Target, segregation and condensation protein B from Chloroflexota (possibly a single domain of it): MLIEKHRHSSLTLENLIESLLFVAEGPVSLAQIATALDTTPKQVKLALQELEETYQQRGLQLQHIRGRVQITTKPQSSSYIEKFLGLESQQKLTTAALETLAIVAYSQPVSRPQIDGIRGVNSDSVIKNLMFKGLIEETGRSDGPGRAILYSTTSSFLQHFGISSISDMPSIDENEQKPQTTTEQDQDDHIDSIEHKNNTINNLTNAS

Starting design, a 71-residue minibinder: SESFENLTPEELEAKMDRRIDEFIDKMKENSDSISPEGAEAFREILKRVFRRYLRAYRREHGGDGDDDFLD

Predicted complex (target, then binder):
């Protein structure tokens, strides 16, 4: 039995998860954690909730992005960390960049043609700049003809805006619902394809 | 709280504006990286982007066929 297996130490499931997240090079899925610790994603989720509570009084936090999780610093410490590391990350975002970020955050995963359609101008250079700054990233391809590249926000976006999950973004998803378009690939714990705000916003209708 | 399917465009805008305001106020409490001026700019951008989505949605489902996306 998996729980009995880790009794070789005083470490709990929560403690072991913390160790894995500490050494991981980026966000990790619950399934990866569950496999490594010979347990289930459900048990991992419960342990993560406990770990998250312990971080409320610490300088670290858990960040959730597209069904994955990582340990990171609290956003409130960002200026101190930047100073400590000698980084100049005080580049103010232009209005064009903020507008593009808002569209991606609301509609992710979203294609450049969709972004251009909402903005009314070409967004190629703004998207490249936001990718270079690490605020958005490529996260898949559309199912439509052309299979356009899809963009989504990153953990750096969450950190920059002081939110712990993209689900903290405002939404009109109180069952306006309509067709939920998920990617056909990877519907498990990979929430970046499931957390498709574009569907909820684009399905505003009073026709049922 | 209410069904969004039965709201007028003005009611939908007001409801979303309230949610955006709540989000921005929470963001200002939680972020050290964004200035108060930046937060207010983002508030207005989110509201403007939502209005563009709503207009685009109505045009596509209203059957106009005209490309009336706002710039």
């Amino acid at each position: 039995m998996l729980i009995e297996k880790h009794r070789h130490s005083s470490l709990t499931l929560e403690n072991l998860i913390e160790s894995l997240l500490f050494v991981a090079e980026g966000p990790v899925s619950l399934a990866q954690i569950a496999t490594a610790l010979d347990t289930t994603p459900k048990q991992v989720k419960l342990a993560l909730q406990e770990l998250e509570e312990t971080y409320q009084q610490r300088g670290l936090q858990l960040q959730h992005i597209r069904g994955r999780v990582q340990i990171t610093t609290k956003p409130q410490s960002s200026s101190y960390i930047e100073k400590f590391l000698g980084l100049e990350s005080q580049q103010k975002l232009t209005t064009a960049a903020l507008e593009t970020l808002a569209i991606v955050a609301y509609s992710q995963p979203v294609s450049r043609p969709q972004i251009d359609g909402i903005r009314g101008v070409n967004s190629d250079s703004v998207i490249k700049n936001l990718m270079f700054k690490g605020l958005i990233e490529e996260t898949g391809r559309s199912d439509g003809p052309g299979r356009a590249i899809l963009y989504s926000t990153t953990s750096s976006f969450l950190q920059h805006f002081g939110i712990s999950s993209i689900s903290d973004m405002p939404s009109i998803d109180e069952n306006e619902q309509k067709p939920q378009t998920t990617t056909e690939q990877d519907q498990d714990d990979h929430i970046d394809s499931i957390e498709h705000k574009n569907n909820t916003i684009n399905n505003l209708t009073n026709a049922s | 709280s209410e069904s969004f399917e039965n709201l007028t465009p003005e009611e939908l805008e007001a409801k979303m504006d309230r949610r955006i305001d709540e989000f921005i106020d929470k963001m200002k409490e939680n972020s050290d990286s964004i200035s108060p001026e930046g937060a207010e700019a983002f508030r207005e951008i989110l509201k403007r982007v939502f209005r563009r989505y709503l207009r685009a949605y109505r045009r596509e489902h209203g059957g106009d066929g005209d490309d009336d996306f706002l710039d």

The site is built around two stretches of the target: a helical face from Thr95 to Tyr106, with Ile118 nearby, and a largely looped segment from His160 to Glu174. Binder helix 1 lies mostly along the looped segment, and helix 2 mostly along the helical face. The loop between the two helices reaches target Gln76, Ser79, His160 and Phe161.

Structures and outcomes alike are computed: a model's view of the interface, not an assay, decides each result. Each trial places a mutation in the parent sequence, meaning the best design up to that point.

Trial 1 alters the binder by p.His61Gln, and its predicted grip on the target stays about as it was. Position 61 is in helix 2, where neither the imidazole nor the amide replacing it holds a steady contact with the target. The binder settles a little differently, and its Arg52 loses a hydrogen bond to the backbone of target Ile118, at no evident cost. The parent sequence is unchanged.

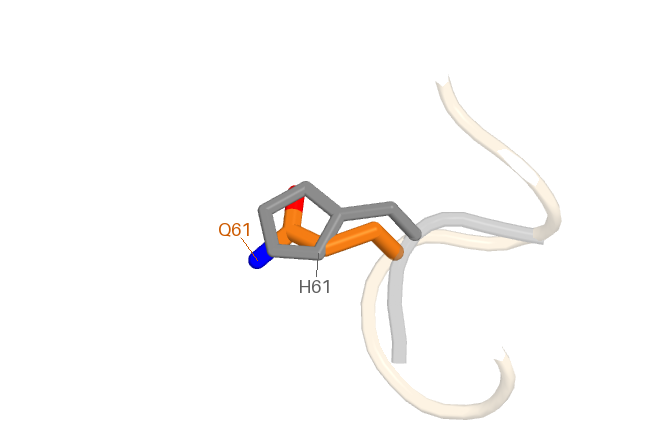
The p.His61Gln mutation, with the old binder overlaid on the new pose, the old side chain in gray and the new in orange; target residues, blue in these close-ups, are too distant to appear here. Only one of the repeated predictions is pictured each time, with dashes for its possible hydrogen bonds; a bond that most other predictions lack is treated as absent in the text.

In trial 2, per the model, p.Glu5Asp probably leaves recognition of the target intact. The mutation keeps the negative charge in the binder's N-terminal loop and shortens the side chain by one methylene. The pose moves, but neither acid engages the target consistently, which may be why the length makes little difference. Glu5 stays.

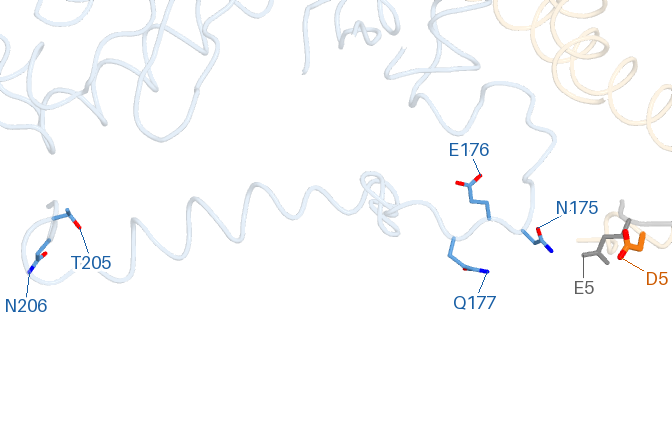
The p.Glu5Asp mutation near target Asn175, Glu176, Gln177, Thr205 and Asn206.

In trial 3, the p.Leu70Val variant is predicted to bind about as well as the parent sequence. Position 70 sits in the short third helix near the binder's C terminus, and neither hydrophobic side chain has a lasting partner on the target. As the pose adjusts, binder Asn30 gains a hydrogen bond to the backbone of target Gly162, while binder Asp32 loses touch with target Gln76. These distant changes bring no net benefit, and the mutation is dropped.

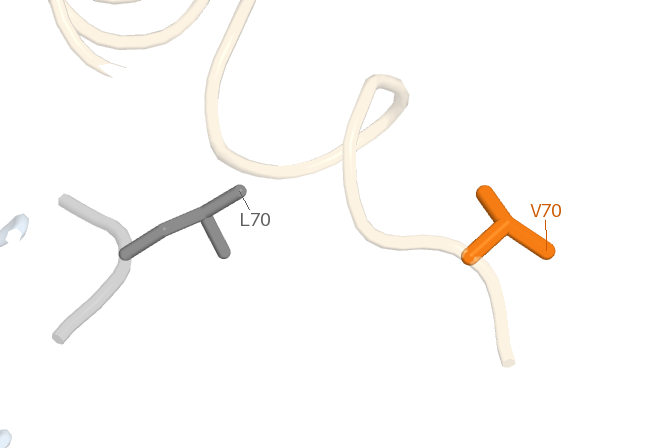
The p.Leu70Val mutation, with the old binder overlaid on the new pose and no target residue near enough to show.

Trial 4 introduces p.Glu5Thr, which leaves the modelled grip much the same. This time the loop position loses its charge altogether, in exchange for a small, branched alcohol. The pose shifts, and threonine, like glutamate, forms no steady contact. Taken with the aspartate variant, this suggests that neither charge nor reach matters much at position 5. The parent sequence keeps its glutamate.

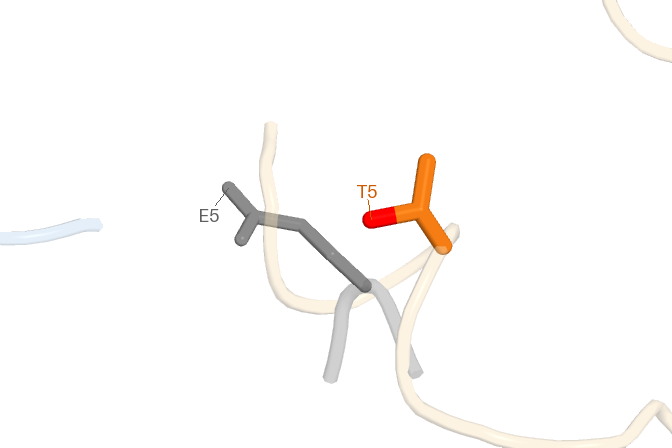
The p.Glu5Thr mutation, with the old binder overlaid on the new pose and no target residue within drawing range.

For trial 5, the model indicates that p.Asp71Asn probably has little effect on recognition. The binder's C-terminal residue goes from an acid to an amide of similar shape, and neither is stably engaged with the target. Elsewhere, binder Met16 parts from target Ile172, and the salt bridge between binder Arg52 and target Glu99 disappears. The interface seems able to absorb both losses. Asp71 is retained.

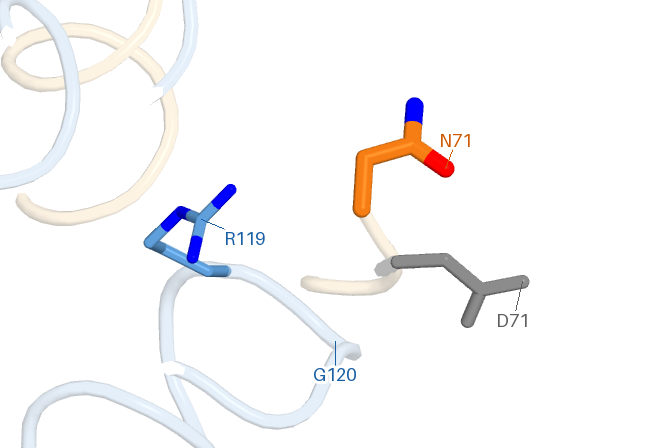
The p.Asp71Asn mutation beside target Arg119 and Gly120.

Next to the parent sequence, the p.Asn30Ile variant of trial 6 is predicted to bind worse. Asn30 sits at the end of binder helix 1 and rests against target Gly162. With isoleucine there, the model cannot place the binder reliably, so there are no new contacts to interpret. A glycine offers mainly backbone, which plausibly suits a small polar amide better than a branched hydrocarbon, and isoleucine may also fit poorly where the helix turns into a loop. The mutation is rejected.

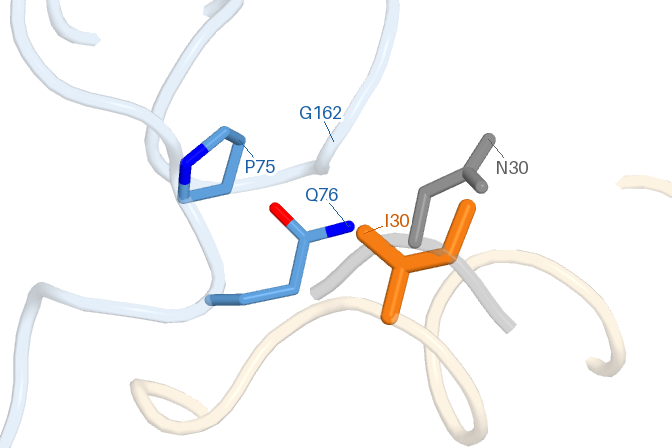
The p.Asn30Ile mutation with target Pro75, Gln76 and Gly162.

Trial 7 changes the binder by p.Tyr57Phe, and the computed grip is essentially maintained. This removes the hydroxyl from a helix 2 ring that has no steady target contact before or after. In the shifted pose, binder Met16 leaves target Ile172, binder Ile45 leaves target Leu98, and binder Arg52 again gives up its salt bridge to target Glu99. The contacts do not explain why these losses cost so little. The parent sequence keeps Tyr57.

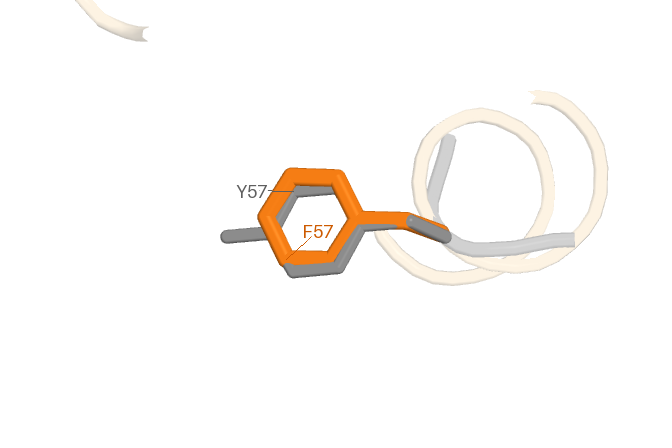
The p.Tyr57Phe mutation, with the old binder overlaid on the new pose and no target residue close enough to draw.

According to the model, p.Leu54Arg in trial 8 probably preserves recognition of the target. Replacing a hydrophobic side chain with a long, positively charged one is a substantial chemical change, but both residues suit a helix, and neither makes a persistent target contact from this position in helix 2. The arginine appears to be tolerated without adding anything, and it is not carried forward.

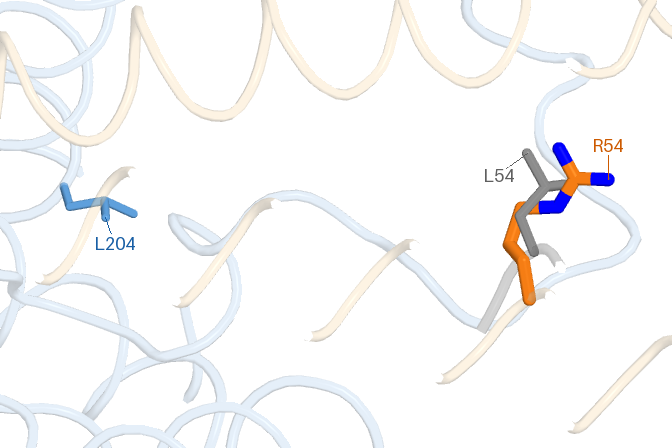
The p.Leu54Arg mutation near target Leu204.

In trial 9, the p.Arg48Pro variant is expected to bind less well than the parent sequence. Arg48, in the middle of binder helix 2, only grazes target Glu99, and the proline variant yields no trustworthy placement on the target. The likelier cause lies in the backbone, since so faint a contact is little to lose. Proline lacks the amide hydrogen that a helix needs and tends to kink it, which here could displace the neighboring binder residues Ile45, Val49 and Arg52 from the target. Arg48 stays.

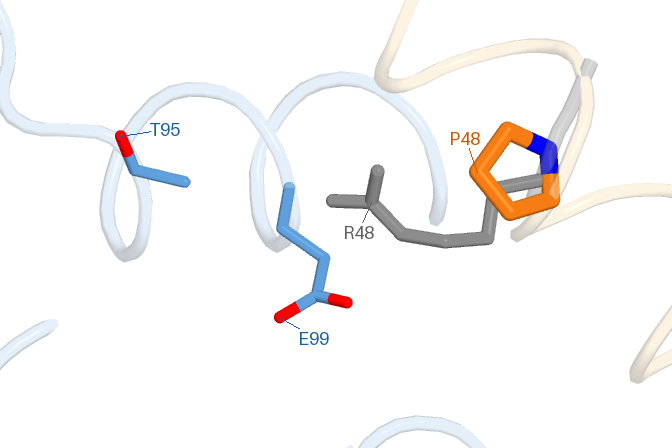
The p.Arg48Pro variant overlaid on the earlier design's pose, with target Thr95 and Glu99.

Trial 10 alters the binder by p.Ala41Glu, and its predicted grip on the target tightens. Ala41, early in helix 2, has no steady contact with the target. The longer glutamate hydrogen-bonds to target Thr95 and lies against target Leu98. That chemistry seems well matched to the spot, with a carboxylate for the polar threonine and a methylene stem for the leucine.

Other contacts rearrange too. The backbone of binder Leu46 gains a hydrogen bond to target Tyr106, and binder Val49 picks up target Ala102. Binder Phe42 loses Ala102, and binder Arg52 loses its bond to the target's Ile118 backbone. The benefit probably comes from the new contacts at position 41, perhaps helped by this resettling. Glu41 enters the parent sequence.

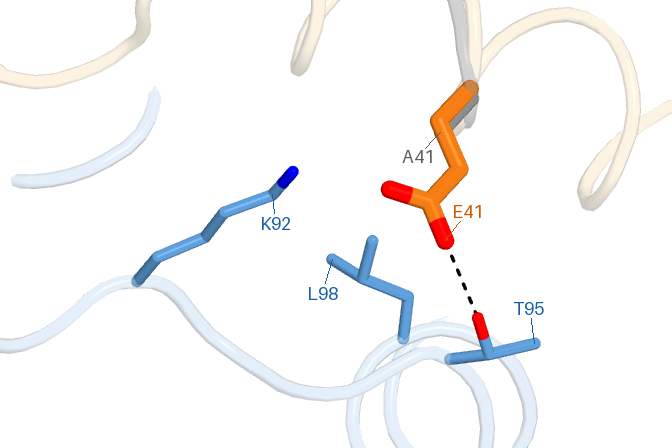
The p.Ala41Glu mutation with target Lys92, Thr95 and Leu98.

In trial 11, per the model, p.Ser31Gly probably impairs recognition of the target. Ser31, in the loop after binder helix 1, hydrogen-bonds to the backbone of target His160. Glycine loses that bond and merely brushes target Gln76. The pose shifts, and binder Asn30 comes away from target Gly162. The serine likely pins this turn to the target, and glycine's extra flexibility may compound the loss. The parent sequence keeps Ser31 along with Glu41.

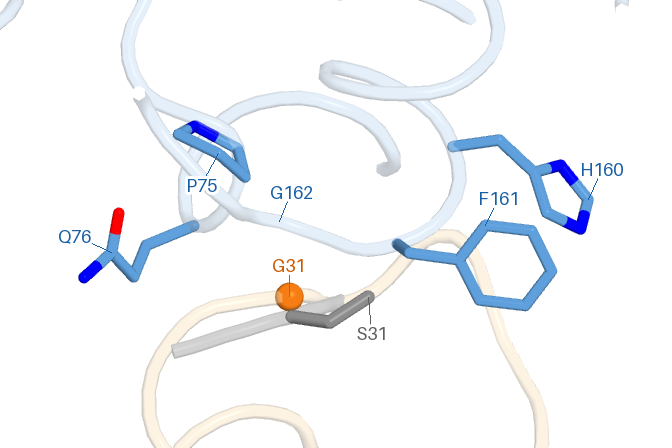
The p.Ser31Gly mutation among target Pro75, Gln76, His160, Phe161 and Gly162.

Next to the parent sequence, the p.Val49Leu variant of trial 12 is predicted to bind far better. Val49, in binder helix 2, touches target Glu99, Ala102, Ile103 and Tyr106. Leucine concentrates on the nonpolar Ala102 and Ile103. The pose shifts, restoring the contact of binder Phe42 with target Ala102 and the hydrogen bond from binder Arg52 to the target's Ile118 backbone. Meanwhile binder Met16, Ile45 and Leu46 lose contact with target Tyr106, Thr95 and Ala102, respectively.

The contacts alone do not account for so large a gain. A reasonable inference is that leucine, which is longer and branches farther from the backbone, fills the space over the small Ala102 more snugly. It also favors a helix more than valine does. Leu49 joins Glu41 in the parent sequence.

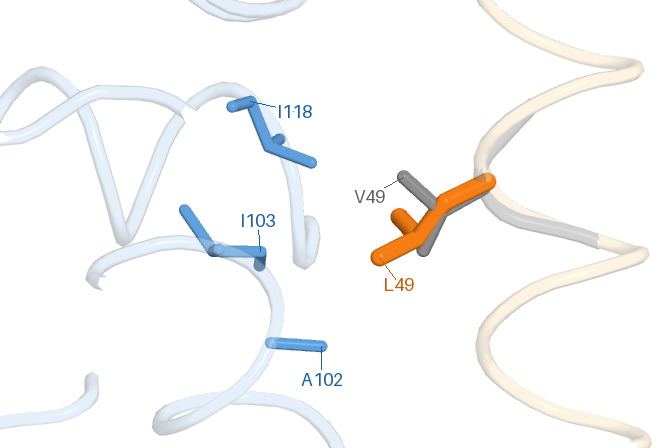
The p.Val49Leu mutation, with the old binder overlaid on the new pose, beside target Ala102, Ile103 and Ile118.

Trial 13 introduces p.Asn6Asp, and the modelled grip remains about the same. The mutation adds a negative charge to the binder's N-terminal loop with almost no change in shape. Although the pose moves, neither residue finds a steady target partner, so the charge presumably has little to act on. The mutation is not kept.

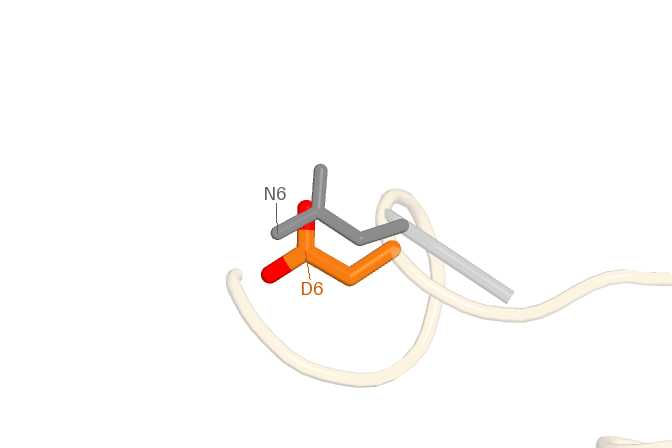
The p.Asn6Asp mutation, with no target residue near enough to appear.

For trial 14, the model suggests that p.Glu2Ile probably leaves recognition as it is. An acid in the same binder loop becomes a branched hydrophobic residue, and the pose again shifts. Neither side chain is consistently in contact with the target, and added hydrophobicity is unlikely to help without a surface to bury it against. Glu2 remains.

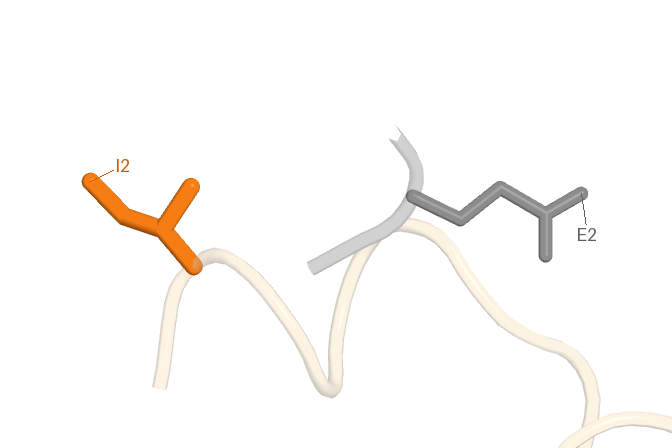
The p.Glu2Ile mutation, with the old binder overlaid on the new pose and no target residue within drawing range.

In trial 15, the p.Asp32Ser variant is expected to bind about as well as the parent sequence. Asp32, in the loop between binder helices 1 and 2, touches target Gln76 and hydrogen-bonds to target Ser79. Serine instead sits against Ser79 and bonds to its backbone. The pose shifts, and binder Ile34 loses contact with target His160. One short polar side chain appears to stand in for the other, so the negative charge looks dispensable. With nothing gained, Asp32 stays.

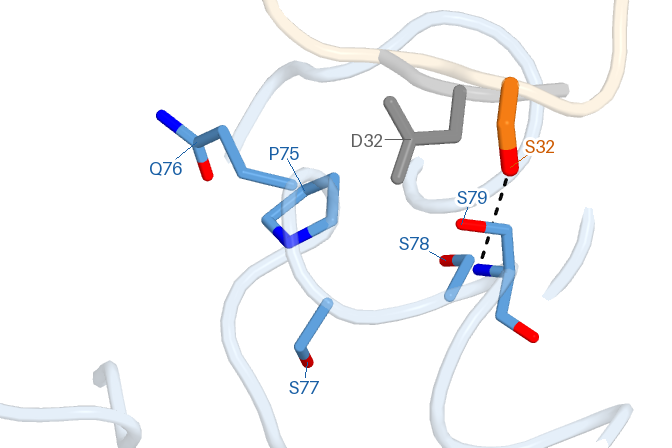
The p.Asp32Ser mutation alongside target Pro75, Gln76, Ser77, Ser78 and Ser79.

Trial 16 changes the binder by p.Tyr53Lys, and its predicted grip is largely unaffected. In the current parent sequence, this helix 2 tyrosine leans on target Thr200, Asn203 and Leu204. In the variant's shifted pose, lysine makes only glancing contact with target Ile172 and Asp173. The ring's contacts therefore seem to contribute little, which fits their changeable nature: in the starting design, the same tyrosine meets target Ser107 and Ile118 instead. The mutation is not adopted.

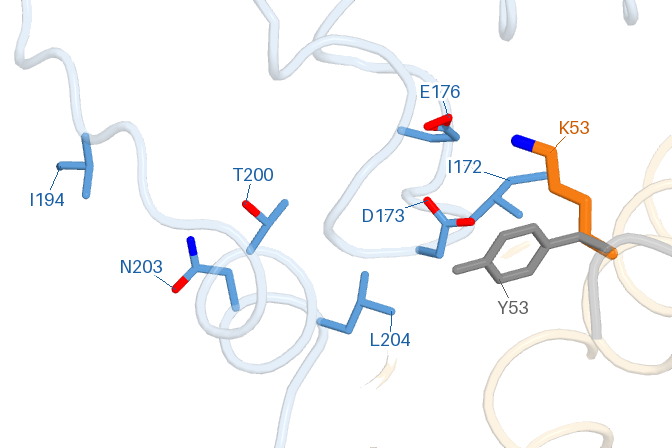
The p.Tyr53Lys mutation with target Ile172, Asp173, Glu176, Ile194, Thr200, Asn203 and Leu204.

The best design overall is p.Ala41Glu + p.Val49Leu, which is predicted to bind far better than the starting design and has a confidently modelled interface.

Final sequence: SESFENLTPEELEAKMDRRIDEFIDKMKENSDSISPEGAEEFREILKRLFRRYLRAYRREHGGDGDDDFLD

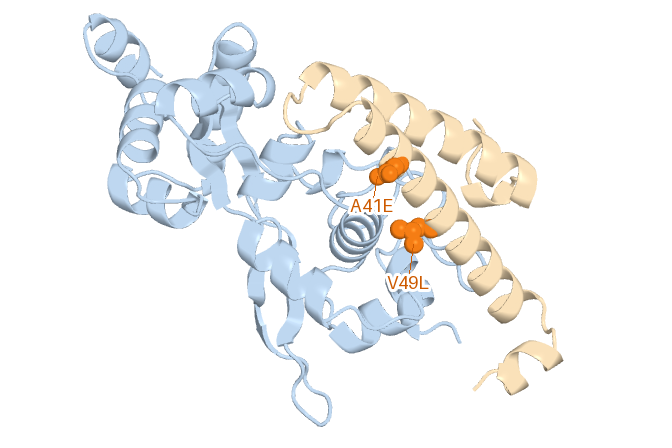
The whole final complex, with the target in pale blue, the binder in pale orange, and the changed side chains, Glu41 and Leu49, as orange spheres.

Against this target, the predictions favor an unbroken helix 2 that fits closely along the face from Thr95 to Ile103. The largest gain comes from leucine in place of valine at binder position 49, over target Ala102 and Ile103. Glutamate at position 41 extends the interface to target Thr95 and Leu98. Between them, binder Phe42 and Ile45 supply further nonpolar contact with the same face.

On the target's looped segment, the modelled interface relies on hydrophobic binder residues: Met16, Ile20 and Phe23 around target Pro170, Met27 and Ile34 against Phe161, and Phe4 and Phe50 against Ile172. Binder Arg19 adds hydrogen bonds to the target backbone and a salt bridge to Glu174. No trial mutates these positions, nor 42 or 45, so their roles are inferred from the structures alone.

Where helix 1 turns into the loop, the predictions favor small polar side chains. In the final design, binder Asn30 hydrogen-bonds to target Gln76 and rests on Gly162, and Ser31 bonds to the backbone of target His160. Either aspartate or serine serves at position 32, facing target Ser79.

The predictions argue against isoleucine at binder position 30, glycine at 31 and proline within helix 2 at 48. They show little to gain from the substitutions tried at 2, 5, 6, 54, 57, 61, 70 and 71, which lack steady target contacts, or from lysine at 53.